# Minibinder design against an FHA domain-containing protein

The target was an FHA domain-containing protein from the Terrabacteria group.

Target sequence: MDEKVTDEEPRLCGLEGEFAGSSFRLNEQGLSIGRDPLQCSLVFPLNVEEVSRKHCTLWFDESRRVFVLEDHDSSNGTFLQSGERLVPKKAYELQSGERFVLSGSRHWFEVRDARHI

Starting minibinder sequence: MRIKPLKEFDSEEAQKALDIVIKRLDKDQDYYFNYVDVEDPNGNEYYQIYAIPVDPTIDEATVFWVDLDTMEATLRIMPLN

Structure prediction before any mutation:
Amino acid sequence: MDEKVTDEEPRLCGLEGEFAGSSFRLNEQGLSIGRDPLQCSLVFPLNVEEVSRKHCTLWFDESRRVFVLEDHDSSNGTFLQSGERLVPKKAYELQSGERFVLSGSRHWFEVRDARHI
Amino acid sequence: MRIKPLKEFDSEEAQKALDIVIKRLDKDQDYYFNYVDVEDPNGNEYYQIYAIPVDPTIDEATVFWVDLDTMEATLRIMPLN
Repeated sequence: MDEKVTDEEPRLCGLEGEFAGSSFRLNEQGLSIGRDPLQCSLVFPLNVEEVSRKHCTLWFDESRRVFVLEDHDSSNGTFLQSGERLVPKKAYELQSGERFVLSGSRHWFEVRDARHI
Repeated sequence: MRIKPLKEFDSEEAQKALDIVIKRLDKDQDYYFNYVDVEDPNGNEYYQIYAIPVDPTIDEATVFWVDLDTMEATLRIMPLN
């Protein structure tokens, strides 16, 4: 196990819902989220019907040290912690510690960059 | 078996995990592969690797968890429909 790599790399952390308590490492390829394993690397079970086949993508801009979240025309939406629904296909910037939720109120995530103050 | 990565296995550890997964699959089938590096609530780190048959008549994929410390894999069948 390489704890140093895990602790220092950007991560997506599940806070509530399907992935509560788990975290997922982001790399240069980013992370697609949804129910379809052909389109997504973070995959919800088929019975989580409120989540779309390809729901959203998250990647990390190393030069600016920000996370970039984009909704991919999901049926039920992607929402910032403020309650704002993301406009499909538009990039939204998140800083370490900021949160978003899929499909209303159940699948909460937080983005974390350990090198961020 | 033909290997069709949907996401690049671009570290030595990720490629090693993929090699382990391939040995446990049906050699007469072709597969798409996708993965995520996950840390579970207990702090254990895995590659979570999806092996999806290219043959569309097969309605199940296999999900593998390859432990980054031991390189041992567990698996579960995942329905596709």

All structures and binding effects described here were predicted by computation, and none were measured.

## The N-terminal loop and the second strand

Round 1 made the swap K7R in the binder's N-terminal loop, where Lys7 had rested against target Gln29. The K7R variant looked like a better binder than the starting design in the predictions. Arg7 hydrogen-bonded to target Asn27 and the backbone of target Gly30, probably because its broad guanidinium group could bridge acceptors that a lysine amine could not. This variant became the parent sequence, the best design so far and the base for further swaps.

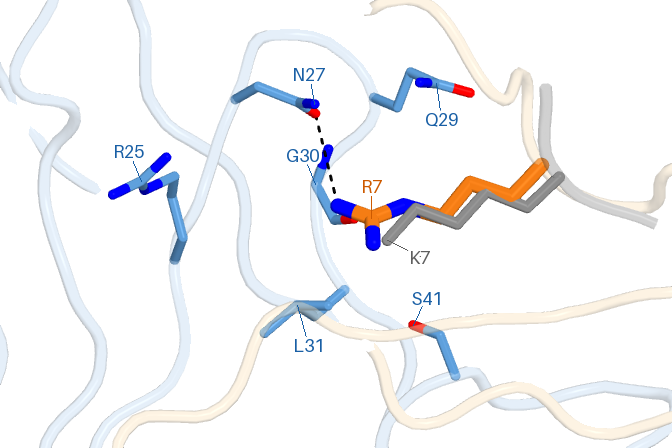
The K7R swap, with the old side chain in gray, the new one in orange, and target residues including Asn27, Gln29 and Gly30 in blue. The close-ups each come from a single predicted structure, whose polar contacts are dashed; the text counts only contacts that most of the models share.

Round 2 combined D37S and P79V. Asp37, in the binder's second strand, had paired backbone to backbone with target Arg25 and formed a salt bridge with it, while Pro79, in the fifth strand, only grazed target Leu46. All told, the variant was predicted to bind the target about as well as the parent sequence, and it was not kept. Ser37 retained the backbone pairing and hydrogen-bonded to Arg25, and Val79 stayed peripheral. Binder Glu13 took up a salt bridge with Arg25, which may have made up for the missing charge.

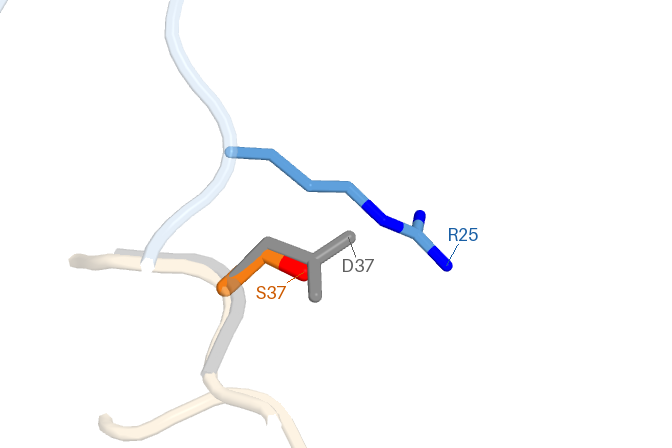
The D37S swap beside target Arg25.

Round 3 tried E39H and D40L further along the second strand. Glu39 had made a salt bridge with target Arg11 and a backbone hydrogen bond with target Ser23, and Asp40 had brushed target Gly21 and Ser22. The variant's modelled grip on the target was looser than before, so both swaps were dropped. His39 kept the backbone bond but lost the salt bridge, Leu40 made little contact, and binder Asn34 gained a hydrogen bond to target Ser41. Removing either acid could have been responsible.

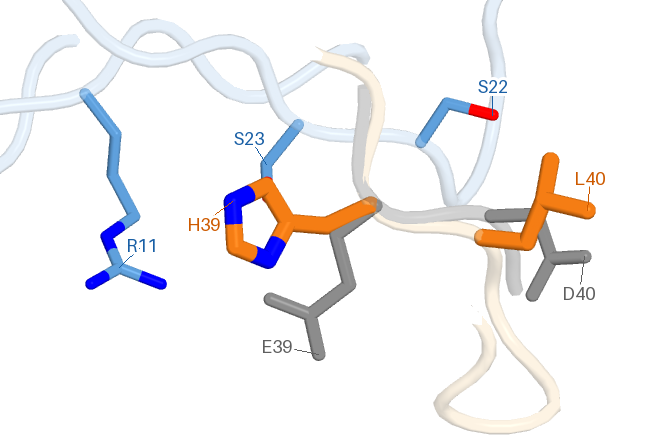
The E39H and D40L swaps with target Arg11, Ser22 and Ser23.

Round 4 paired E13R with D37E. In the parent sequence, Glu13 sat in the first helix with no lasting target contact, and Asp37 engaged target Arg25. Predicted affinity for the target improved after these swaps, and both were carried forward. Glu37 made the same kinds of contact as Asp37, Arg13 found no steady partner on the target, and binder Met78 lost contact with target Pro37. The longer acid may have met Arg25 more comfortably, but the contacts did not explain the gain or single out either swap.

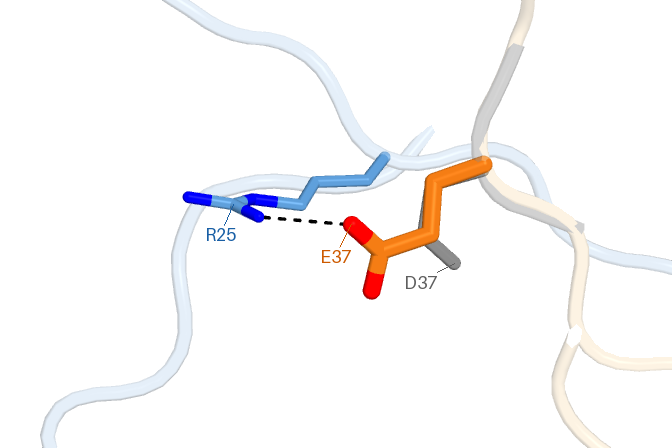
The D37E swap beside target Arg25.

## Around target Leu38 and the far end of the second strand

Round 5 introduced L6F and D40E. Leu6, in the N-terminal loop, had nestled against target Leu38, and Asp40 had skimmed target Gly21 and Ser22. In the predictions, the variant looked like a far worse binder than the parent sequence, and it was discarded. Phe6 made only glancing contact with target Gln29, Leu38 and Gln39, and Glu40 stayed marginal. Binder Arg7 traded its bond to the target backbone at Gly30 for one at Arg25, and binder Asn34 lost its bond to target Pro37. The bulky ring may have displaced its neighbours, although D40E could have contributed.

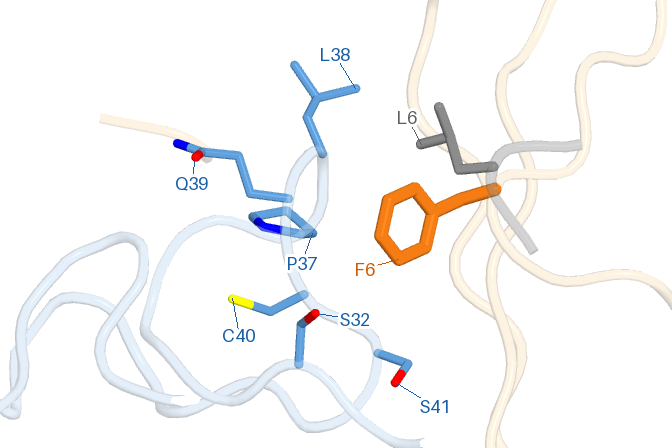
The L6F swap near target Pro37, Leu38 and Gln39.

Round 6 made Y32H and E39K at opposite ends of the second strand. Tyr32 had leaned on target Leu38, and Glu39 had paired with target Arg11 and Ser23. All told, the variant was computed to bind no differently, and the parent sequence stood. His32 still covered Leu38, Lys39 kept only the backbone bond to Ser23, and binder Asn34 added a bond to target Ser41. Tolerance of a reversed charge suggested that the Arg11 salt bridge was worth little, which pointed toward D40L as the cost in round 3.

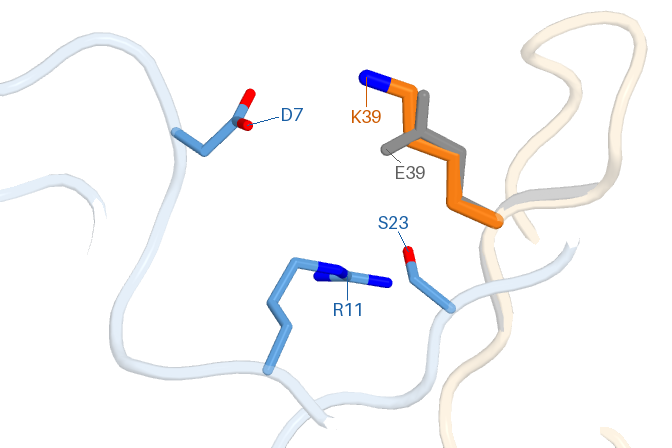
The E39K swap with target Asp7, Arg11 and Ser23.

## Around target Gln29 and Ser41

Round 7 tested E8G with Y35H. Glu8, in the N-terminal loop, had lain against target Gln29 and hydrogen-bonded to it through the binder backbone, while Tyr35, in the second strand, lightly touched target Asn27 and Ser41. The variant's predicted grip was looser than before, and it was set aside. Gly8 lost steady contact with the target, although the His35 backbone and binder Asn34 gained bonds to Ser41. Glycine may have made the loop too flexible, or the smaller ring at position 35 may have given less support.

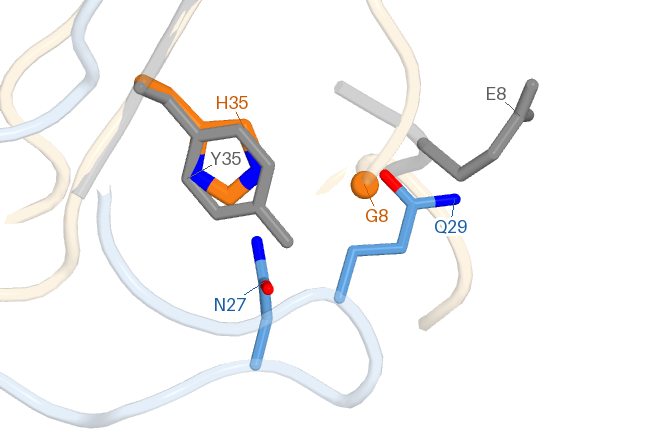
The E8G and Y35H swaps with target Asn27 and Gln29.

Round 8 changed neighbouring strand residues with Y35Q and V36L. Tyr35 had been at the fringe of target Asn27 and Ser41, and Val36 had sat on the hydrophobic patch of target Phe24 and Leu31. Computed affinity was reduced after these swaps, and neither was kept. Gln35 just brushed Ser41, while Leu36 held the patch and also reached target Leu42. Despite that extra contact, losing the aromatic ring or the strand-favoring branched shape of valine may have been costly.

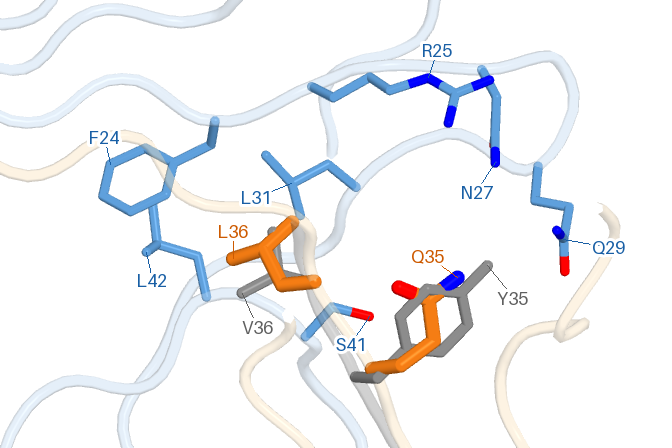
The Y35Q and V36L swaps among target Phe24, Leu31, Ser41 and Leu42.

Round 9 made the single swap N34T in the second strand. Asn34 had hydrogen-bonded to the target backbone at Pro37 and Cys40 and rested on target Ser41. As modelled, the N34T variant looked like neither a better nor a worse binder than the parent sequence, which stayed in place. Thr34 hardly reached those residues, while binder Met78 regained contact with target Pro37. The asparagine's bonds may have done little more than replace bonds to water.

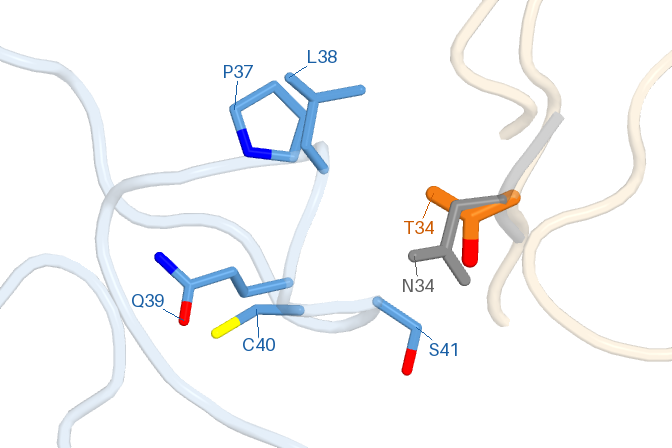
The N34T swap facing target Pro37, Cys40 and Ser41.

## The N-terminal loop and the second strand's acidic residues

Round 10 restored starting residues with R7K and E37D. Arg7 had bonded to target Asn27 and Gly30, and Glu37 to target Arg25. All told, the variant was predicted to bind the target more weakly, and it was not adopted. Lys7 gave up the hydrogen bonds and returned to target Gln29, whereas Asp37 preserved the Arg25 contacts. Together with round 1, this implicated the loss of arginine, without excluding a part for the shorter acid.

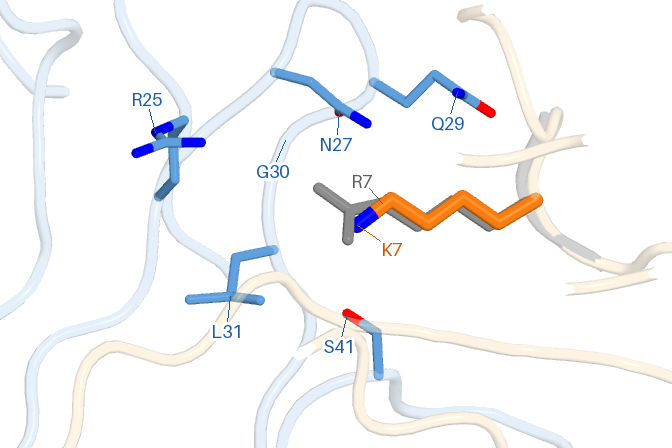
The R7K swap with target Asn27, Gln29 and Gly30.

Round 11 exchanged adjacent loop charges with R7E and E8R. Arg7 had linked target Asn27 and Gly30, and Glu8 had held target Gln29. The variant's grip was expected to be looser than before, so the parent sequence remained. Glu7 made only faint contacts and binder Asn34 slipped off target Ser41, while Arg8 kept the Gln29 interactions. R7E was the likelier cause, since a carboxylate cannot donate a hydrogen bond to a backbone carbonyl.

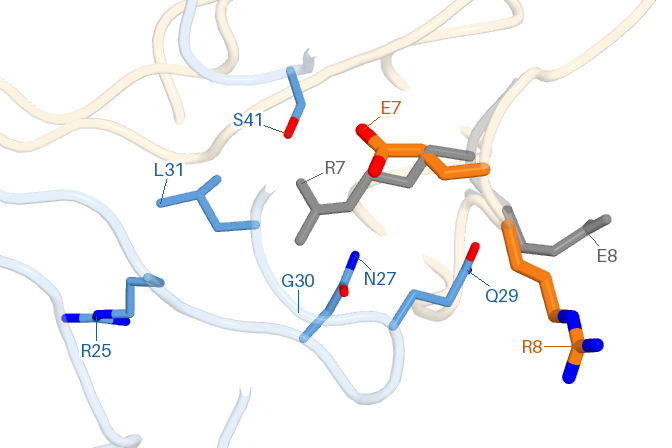
The R7E and E8R swaps near target Asn27, Gln29, Gly30 and Ser41.

Round 12 combined L6M and D40A. Leu6 had pressed against target Leu38, and Asp40 had lain at the edge of target Gly21 and Ser22. Predicted affinity fell after these swaps, and both were dropped. Met6 only grazed Leu38, and Ala40 remained peripheral. Flexible methionine may have fitted less snugly than leucine. However, every swap at position 6 came with one at position 40, so their effects could not be separated.

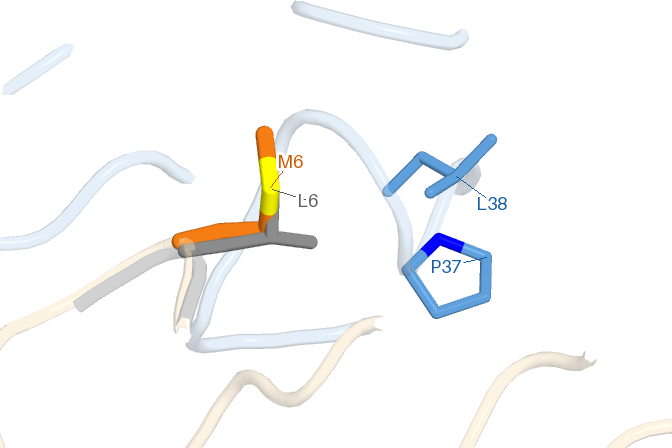
The L6M swap beside target Pro37 and Leu38.

Round 13 tried E39N alone, replacing the glutamate that had contacted target Arg11 and Ser23. The E39N variant looked about equal to the parent sequence in predicted binding and was not carried forward. Asn39 lost the salt bridge and kept the backbone bond to Ser23. As in round 6, the charge seemed dispensable, perhaps because water weakens ion pairs at a protein's surface.

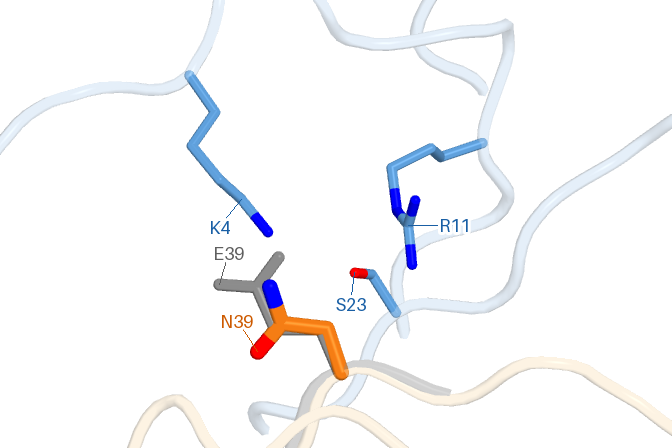
The E39N swap with target Lys4, Arg11 and Ser23.

## The target loop from Asn27 to Gly30

Round 14 made R7F, replacing the arginine bonded to target Asn27 and Gly30. All told, the R7F variant was computed to bind more weakly, and Arg7 stayed. Phe7 settled against target Cys40 and Ser41 instead, while binder Glu8, Asn34 and Val36 lost their packing against target Gln29, Ser41 and Leu31, respectively. The ring's new contacts apparently could not repay the lost hydrogen bonds and the disturbance nearby.

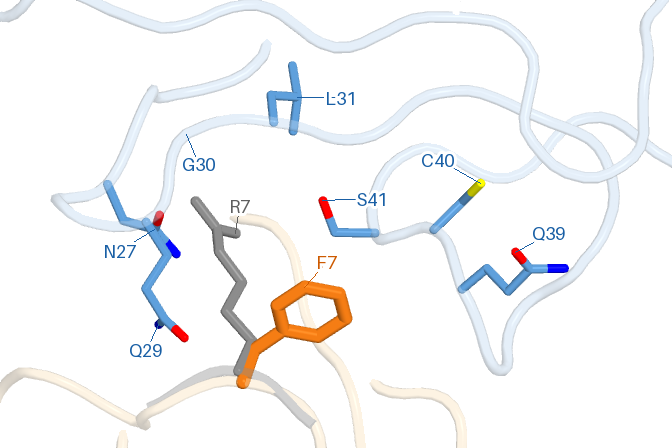
The R7F swap among target Asn27, Gly30, Cys40 and Ser41.

Round 15 paired E8K with Y35W. Glu8 had rested on target Gln29 and bonded to it through the binder backbone, and Tyr35 had skimmed target Asn27 and Ser41. The variant's predicted grip was tighter than before, and it became the parent sequence. Lys8 kept the backbone bond without the packing, and Trp35 only lightly touched Asn27, Gln29 and Ser41. These contacts did not account for the gain. The larger ring may have steadied this region, but neither swap was tested alone.

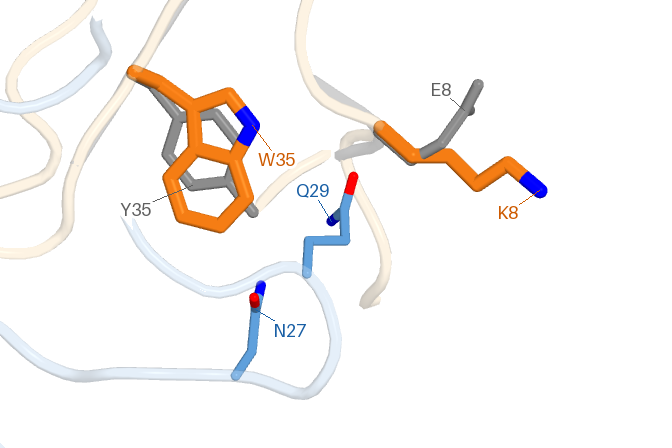
The E8K and Y35W swaps with target Asn27 and Gln29.

Round 16 tested R7H, again replacing the arginine that reached target Asn27 and Gly30. In the predictions, the R7H variant looked like a far worse binder than the parent sequence, and it was discarded. His7 lost those hydrogen bonds and merely brushed target Gln29 and Ser41, although binder Asn34 and Met78 gained contacts. Histidine was probably too short to span the site as arginine had.

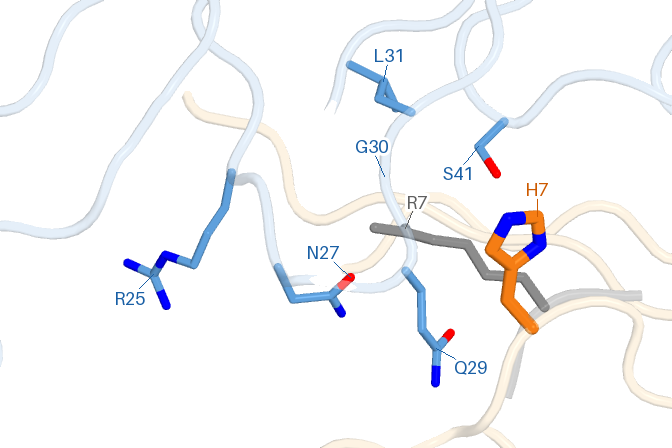
The R7H swap with target Asn27, Gln29, Gly30 and Ser41.

## The whole interface

The best design came from round 15 and carried K7R, E8K, E13R, Y35W and D37E. It was predicted to bind far better than the starting design. Its interface was modelled with confidence and also included a hydrogen bond between binder Asp10 and target Asn27.

Final sequence: MRIKPLRKFDSERAQKALDIVIKRLDKDQDYYFNWVEVEDPNGNEYYQIYAIPVDPTIDEATVFWVDLDTMEATLRIMPLN

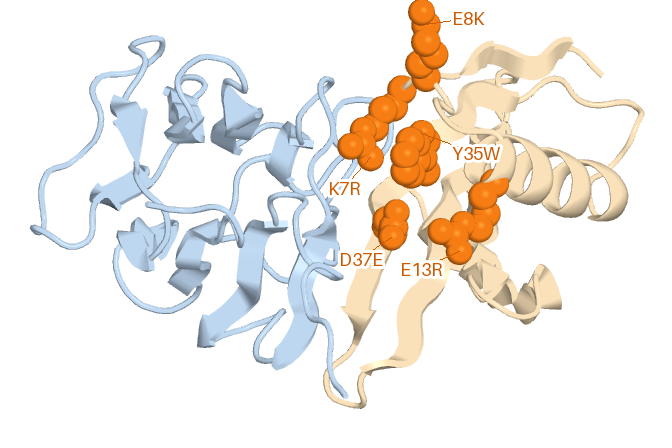
The final complex, with the target in pale blue, the binder in pale orange, and side chains that differ from the start as orange spheres.

The predictions most clearly favored arginine at binder position 7, a long hydrogen-bond donor able to reach target Asn27 and the Gly30 backbone. Lysine, phenylalanine and especially histidine fared worse, as did the variant with glutamate there.

The favored designs also paired their second strand with the target backbone at Ser23 and Arg25. Along that strand, binder Val36 and Val38 covered target Phe24, and binder Glu37 met the charge of Arg25. Position 39 kept its backbone bond without needing an acid, and position 34 tolerated threonine. Hydrophobic and aromatic binder residues (Leu6, Tyr32, Tyr50, Ile52 and Leu80) surrounded target Pro37 and Leu38, although positions 38, 50, 52 and 80 of the binder were never varied.

On the less certain evidence of paired swaps, the predictions favored Arg13 with Glu37, Lys8 with Trp35, and leaving the binder's Leu6, Val36 and Asp40 alone. With the same caveat, they argued against phenylalanine or methionine at position 6, glycine at position 8, and a side chain smaller than tyrosine at position 35.